Nanobody design against a DUF86 protein from a Thermoprotei archaeon

A phenylalanine on one of the target's helices marks this site, in a hydrophobic patch bordered by charged side chains. The target is a DUF86 domain-containing protein from a Thermoprotei archaeon, and the binder is a nanobody, numbered sequentially along its chain. All structures and interface effects described here were computed, not measured.

Target sequence: MGVLTSLAGSVEENVKGLEKLLETRGVEGVFTDFIAYNAALHMLQTCVQALIDMAFRVLSSLGEKPPDSYGEAAEALFRLGVLCRESRDKLKSMIGFRNILIHRYLELDHELLREILADKKFRDALKIAKEILEYAYQNGIDP

Starting nanobody: EVQLVESGGGLVQAGGSLRLSCVASGITSDIVDLAWYRQPPGNERDWVATIIWGRFFYADSVKGRFTVSRDNAKNTLYLQMNSLEPEDTATYYCWDNVNLIWGQGTLVTVSS

The predicted pose of the binder on its target:
Amino acid sequence: MGVLTSLAGSVEENVKGLEKLLETRGVEGVFTDFIAYNAALHMLQTCVQALIDMAFRVLSSLGEKPPDSYGEAAEALFRLGVLCRESRDKLKSMIGFRNILIHRYLELDHELLREILADKKFRDALKIAKEILEYAYQNGIDP
Amino acid sequence: EVQLVESGGGLVQAGGSLRLSCVASGITSDIVDLAWYRQPPGNERDWVATIIWGRFFYADSVKGRFTVSRDNAKNTLYLQMNSLEPEDTATYYCWDNVNLIWGQGTLVTVSS
Repeated sequence: MGVLTSLAGSVEENVKGLEKLLETRGVEGVFTDFIAYNAALHMLQTCVQALIDMAFRVLSSLGEKPPDSYGEAAEALFRLGVLCRESRDKLKSMIGFRNILIHRYLELDHELLREILADKKFRDALKIAKEILEYAYQNGIDP
Repeated sequence: EVQLVESGGGLVQAGGSLRLSCVASGITSDIVDLAWYRQPPGNERDWVATIIWGRFFYADSVKGRFTVSRDNAKNTLYLQMNSLEPEDTATYYCWDNVNLIWGQGTLVTVSS
């Protein structure tokens, strides 16, 4: 079992967890329960971190120098043809969201989290992981 | 390396309008996550508005009066400020949340 496949599995598991949470509580139900709220945040952060780890793994396998930031990792994947433009942009937005949560911009956190859950934007993580895995498979990178 | 330069600040009468610009250099992609913050004199920086995931988000204090837009060809984020009030007096900063970089700021003074 390769590292990329394991990371993509983590993305899938957490996306399914978020979908289940929304099925049982609805979007607003997440905000009214401390445990549900923190579970949603954790699953979103775990998805984003898994994608970042996949990005760094692929870049390392290609002999690229380590990116100076997570944003530069997303750009490098696009430049090298691993991600399409849309997926690069979505990954940057996910990194931005992760940074917002870590740095506690509280007013924005709640509005942004509500939008991510309501529009199921977290599903974009599956597409990004799939693009990375497909590239690795097609280019002989150990998935 | 990403650098942000704000411009367009100045003195304006209450009820007036002003447009701020944030030029991002060192970005090779579309603007996907940039924000405006402001720091009123003697106070902490407050969030004003953000573009992320192709959506625009605004602080309650500016909704309906301020509009964010972008010009990807020029790597520029705009803040259109209408119906300005003295409480909008602040140094306005552009922020790149992906790369964690602040601009230098541009001063807006709204006179009564």

In the starting model, the nanobody's CDR2 lay against the patch around target Phe97, CDR1 met a charged stretch around target Lys92, and CDR3 ran past target Gly96. Each mutant was compared with the parent, the best design up to that point.

Mutant 1 combined D33N in CDR1, F56I and F57Y in CDR2, and L100E in CDR3. Asp33 had grazed target Gly96 and Phe97, Phe56 had no steady contact, Phe57 lay against target Leu108, Glu111 and Leu112, and Leu100 touched target Asn99. The mutant was predicted to bind more tightly and became the parent. Asn33 gained a hydrogen bond to target Ser93, while Tyr57 and Glu100 kept their predecessors' partners and Ile56 stayed clear. The new bond may have helped, but no swap was isolated.

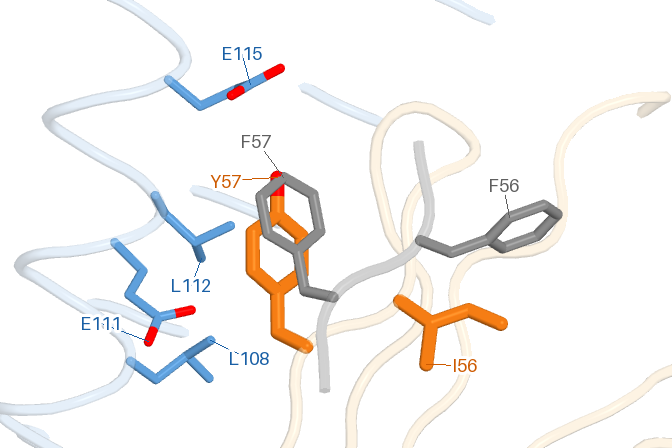
F57Y and F56I with target Leu108, Glu111, Leu112 and Glu115; old side chains are gray, new ones orange and target residues blue. Here and below, any dashes link polar atoms that lie close in one sampled model; the discussion ignores those that don't recur across predictions.

Mutant 2 carried W53V in CDR2, where the tryptophan had covered target Ser93, Met94, Phe97, Leu112, Ile116 and Lys121. The predicted effect was strongly negative, and no reliable binding pose emerged. Valine is hydrophobic too, but was probably too small to span this patch.

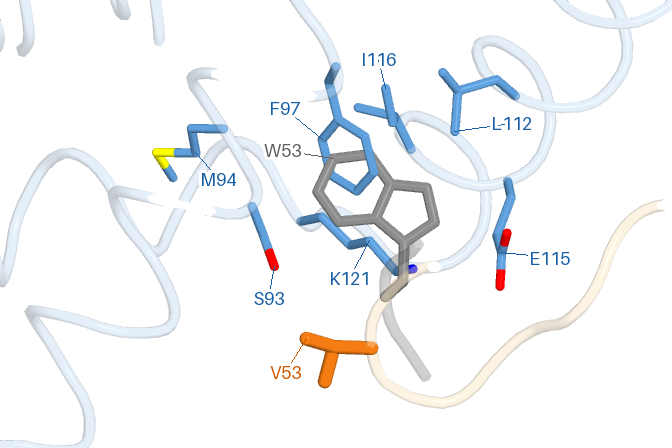
W53V with target Met94, Phe97, Leu112 and Ile116.

Mutant 3 made the swap T28S in CDR1, at a threonine hydrogen-bonded to target Glu75. Predicted binding was essentially unchanged, and the parent stayed. Serine kept the bond, so the threonine's methyl group seemed to add little.

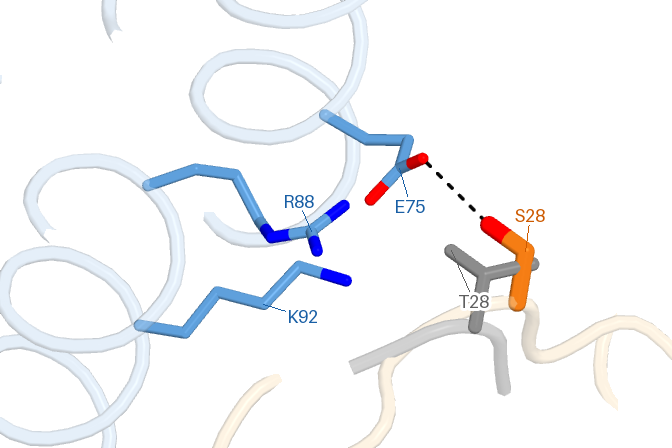
T28S with target Glu75, Arg88 and Lys92.

Mutant 4 brought together D30P and N33A in CDR1 and A59R in CDR2. Asp30 had formed a salt bridge with target Arg85 while sitting near target Asp89, Asn33 had bonded to target Ser93, and Ala59 had brushed target Glu107. The set was computed to be unfavorable. All the new side chains made only glancing contact, and Arg59 formed no salt bridge with Glu107. Losing the polar links to Arg85 and Ser93 was a plausible cost.

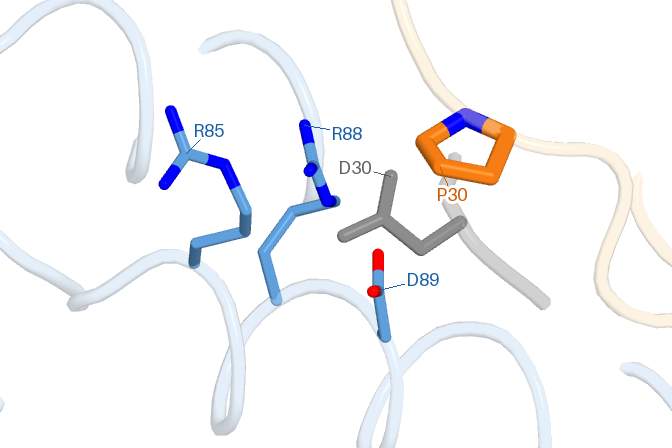
D30P with target Arg85, Arg88 and Asp89.

Mutant 5 introduced I52A in CDR2, where isoleucine had rested on target Ser93, Gly96 and Phe97. It was predicted to bind far more weakly. Ala52 only skimmed target Leu112, and the bond from binder Asn33 to Ser93 disappeared. The isoleucine likely filled the space over the target's glycine and steadied neighboring contacts.

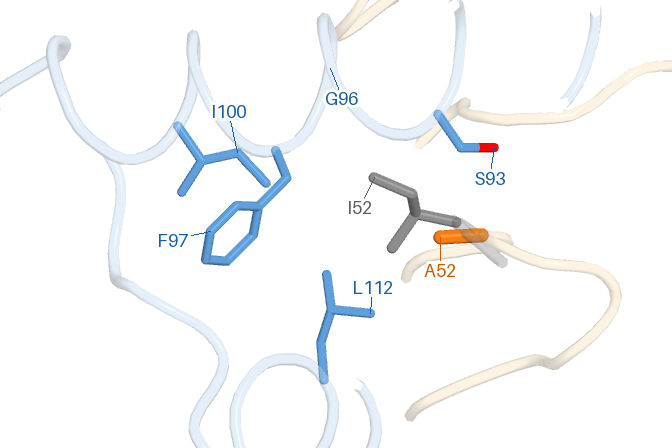
I52A with target Ser93, Gly96 and Phe97.

Mutant 6 had W95N in CDR3, replacing a ring that lay against target Asn99, Ile100 and His103. The predicted effect was about neutral, and the swap was not kept. Asn95 made no lasting contact, which suggested that this tryptophan, despite its size, contributed little.

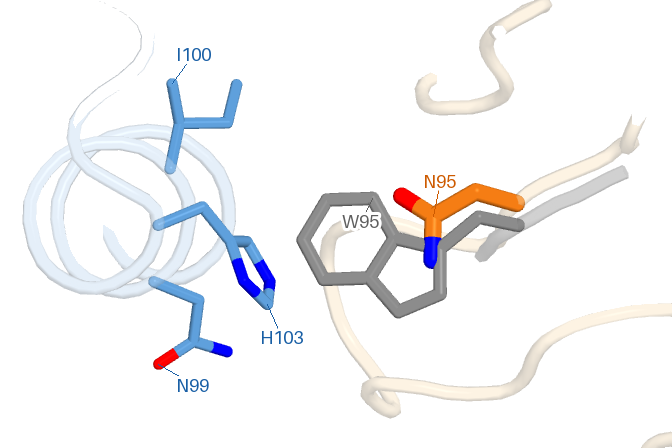
W95N with target Asn99, Ile100 and His103.

Mutant 7 joined S29T, I31V and N33F in CDR1 with N97G in CDR3. Ser29 and Ile31 had contacted target Asp89, Asn33 had bonded to target Ser93, and Asn97 had touched target Gly96 and Ile100. The combination was computed to be highly unfavorable. Thr29 and Val31 lost touch with the target, while Gly97 kept only a backbone hydrogen bond to target Asn99. Phe33 now met Gly96 and Ile100, apparently without making up for the losses.

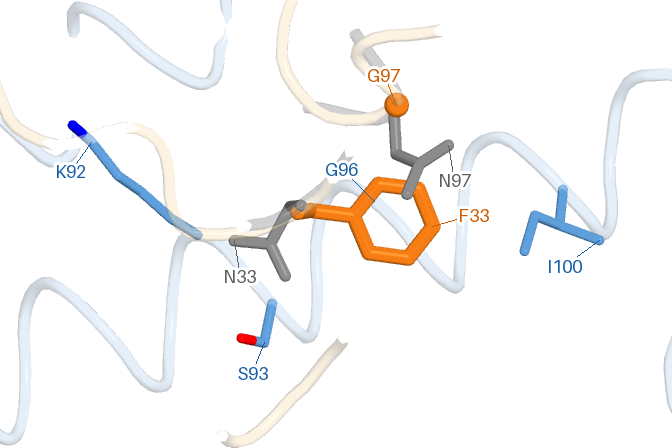
N97G and N33F with target Ser93, Gly96 and Ile100.

Mutant 8 put W53N at the tryptophan covering the target's Phe97 patch. It was predicted to bind much more weakly. Asn53 hydrogen-bonded to target Ser93, but binder Asn33 lost its own bond there and the ring's broad packing was gone. A small polar group seemed a poor substitute on a largely nonpolar surface.

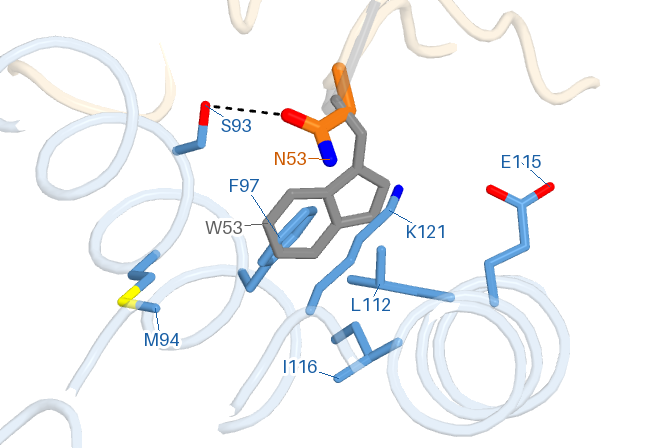
W53N with target Ser93, Met94, Phe97 and Ile116.

Mutant 9 placed W53R at the same tryptophan, whose partners included target Met94, Phe97 and Lys121. The predicted effect was sharply negative, with no dependable pose. Length alone was evidently not enough: arginine is flexible, and would bring positive charge to a hydrophobic patch edged by lysine.

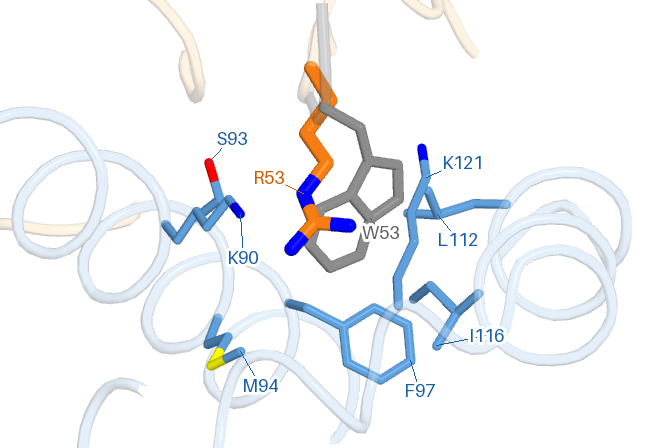
W53R with target Lys90, Met94, Phe97 and Lys121.

Mutant 10 changed the CDR1 threonine bonded to target Glu75, through T28D. Predicted binding hardly moved, and the parent was retained. Asp28 sat near the like-charged Glu75, and the salt bridge from binder Asp30 to target Arg85 was lost. The contacts did not explain this tolerance, though that edge of the interface may simply matter little.

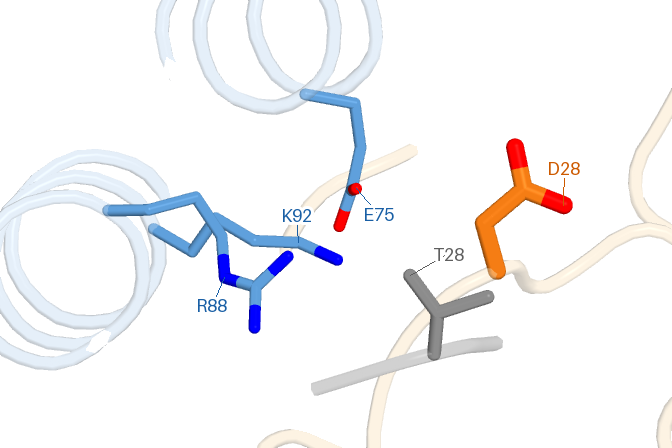
T28D with target Glu75, Arg88 and Lys92.

Mutant 11 carried Y57M in CDR2, where tyrosine had lain across target Leu108, Glu111 and Leu112. The swap was computed to be very unfavorable. Met57 touched target Asp109 instead, the nanobody shifted, and CDR1 lost contacts with target Arg85 and Asp89. A flat ring, whether phenylalanine or tyrosine, probably held the pose in a way that flexible methionine could not.

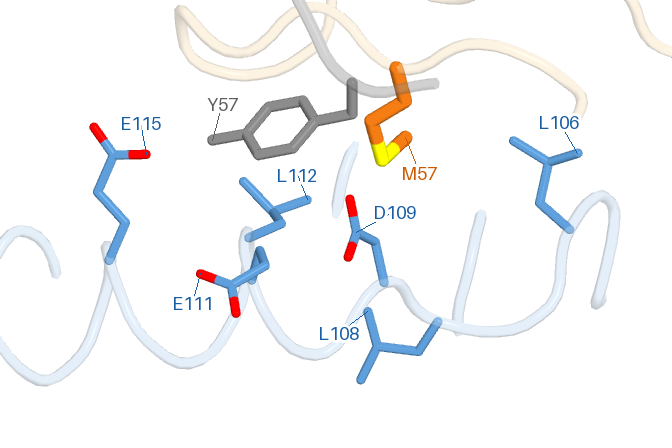
Y57M with target Leu108, Asp109, Glu111 and Leu112.

Mutant 12 spanned the CDRs with S29E, I52L, A59D and V98N. Ser29 had bonded to target Asp89, Ile52 had sat against the Phe97 patch, Ala59 had grazed target Glu107, and Val98 had touched target Lys92 and bonded through its backbone to target Asn99. The mutant was predicted to bind far more weakly and had no trustworthy pose. Placing acids near Asp89 and Glu107 may have hurt, as may reshaping position 52 or making 98 polar.

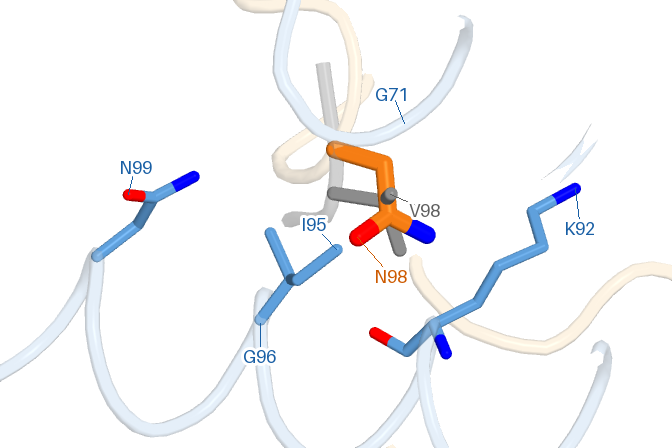
V98N with target Lys92, Ile95, Gly96 and Asn99.

Mutant 13 made the swap N97L in CDR3. The asparagine had rested on target Gly96 and Ile100, its backbone bonded to target Asn99. The predicted effect was positive, and this mutant became the parent. Leucine kept those contacts, while framework Tyr37 and Trp47 rearranged along the target's loop. A nonpolar side chain likely suited glycine and isoleucine better than an amide, which is costly to bury without a partner.

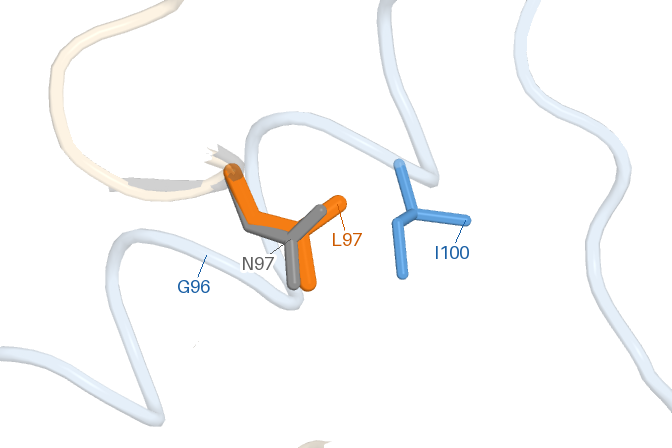
N97L with target Gly96 and Ile100.

Mutant 14 combined V32L in CDR1, W53F in CDR2 and E100V in CDR3. Val32 had no steady contact, Trp53 covered the Phe97 patch, and Glu100 touched target Asn99 and hydrogen-bonded to target His103. The mutant was predicted to bind more tightly and took over as parent. Phe53 still met target Ser93, Met94, Phe97 and Ile116, though not Leu112 or Lys121. Val100 touched the same residues without the hydrogen bond, and Leu32 stayed clear. The smaller ring appeared sufficient, but the gain could not be assigned to one swap.

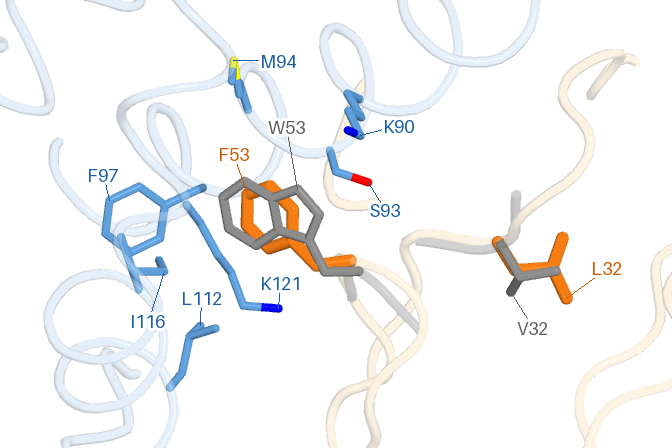
W53F and V32L with target Ser93, Met94, Phe97 and Ile116.

Mutant 15 had F53D and Y57W in CDR2 and V98I in CDR3. Phe53 had occupied the hydrophobic patch, Tyr57 had lain on target Glu111 and Leu112 and bonded to target Glu115, and Val98 had touched target Lys92. The set was computed to be strongly unfavorable, and no convincing pose formed. Given the earlier results at position 53, aspartate was the likeliest cause, although the bulkier residues could have contributed.

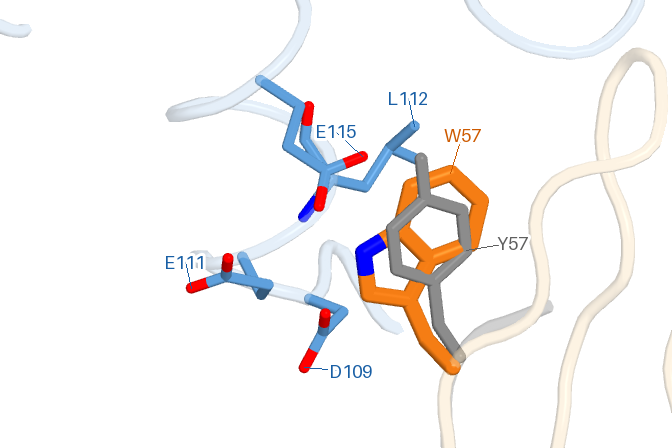
Y57W, laid onto the parent's pose, with target Glu111, Leu112 and Glu115.

Mutant 16 paired S29K and I31T in CDR1 with V98I and N99P in CDR3. Ser29 had touched target Arg88 and Lys92, Ile31 target Asp89, and Val98 target Lys92, while binder Asn99 bonded to target Ser69. The predicted effect was severely negative, again without a reliable pose. Lysine may have been repelled by its basic neighbors, and proline would remove the Ser69 bond and could distort CDR3.

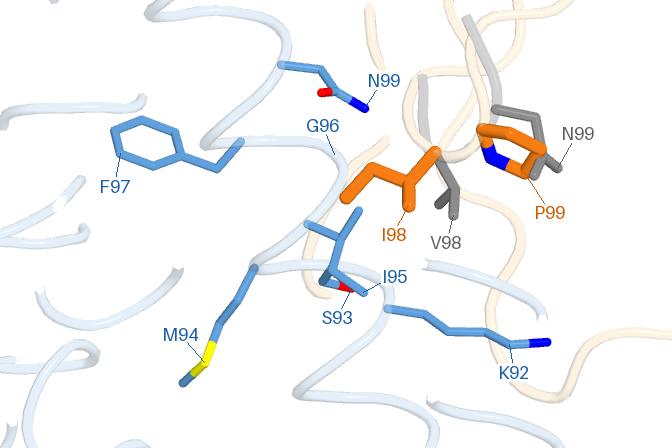
V98I and N99P, laid onto the parent's pose, with target Lys92, Ile95, Gly96 and Asn99.

Mutant 14 was the best design overall, with a confidently modelled interface, and was predicted to bind far more tightly than the start. It carried V32L, D33N, W53F, F56I, F57Y, N97L and L100V relative to the starting nanobody.

Final nanobody: EVQLVESGGGLVQAGGSLRLSCVASGITSDILNLAWYRQPPGNERDWVATIIFGRIYYADSVKGRFTVSRDNAKNTLYLQMNSLEPEDTATYYCWDLVNVIWGQGTLVTVSS

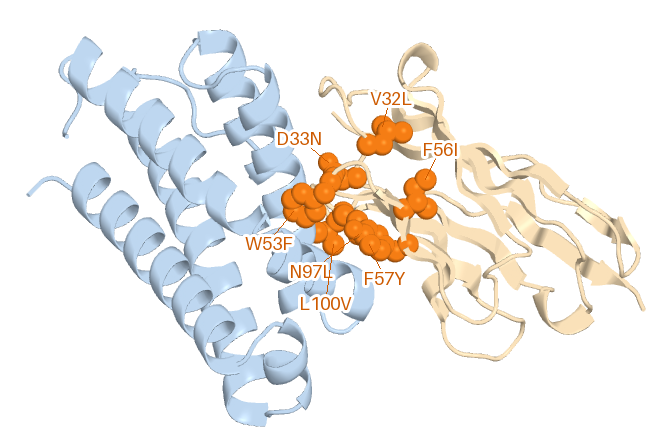
The final complex, with the target pale blue, the binder pale orange and side chains that differ from the start as orange spheres.

The predictions favored an interface carried by CDR2: phenylalanine or tryptophan at binder position 53 against target Met94, Phe97 and Ile116, isoleucine at 52 over target Ser93 and Gly96, and tyrosine or phenylalanine at 57 along target Glu111 and Leu112. In CDR3 they favored leucine over asparagine at 97, against target Gly96 and Ile100. Asn33 and Val98 seemed worth keeping, although they were changed only in combinations, while binder positions 28 and 95 tolerated the swaps tried. The predictions argued against small, polar or charged side chains at 53, alanine at 52 and methionine at 57, and, less firmly, against adding like charges beside the target's charged rim.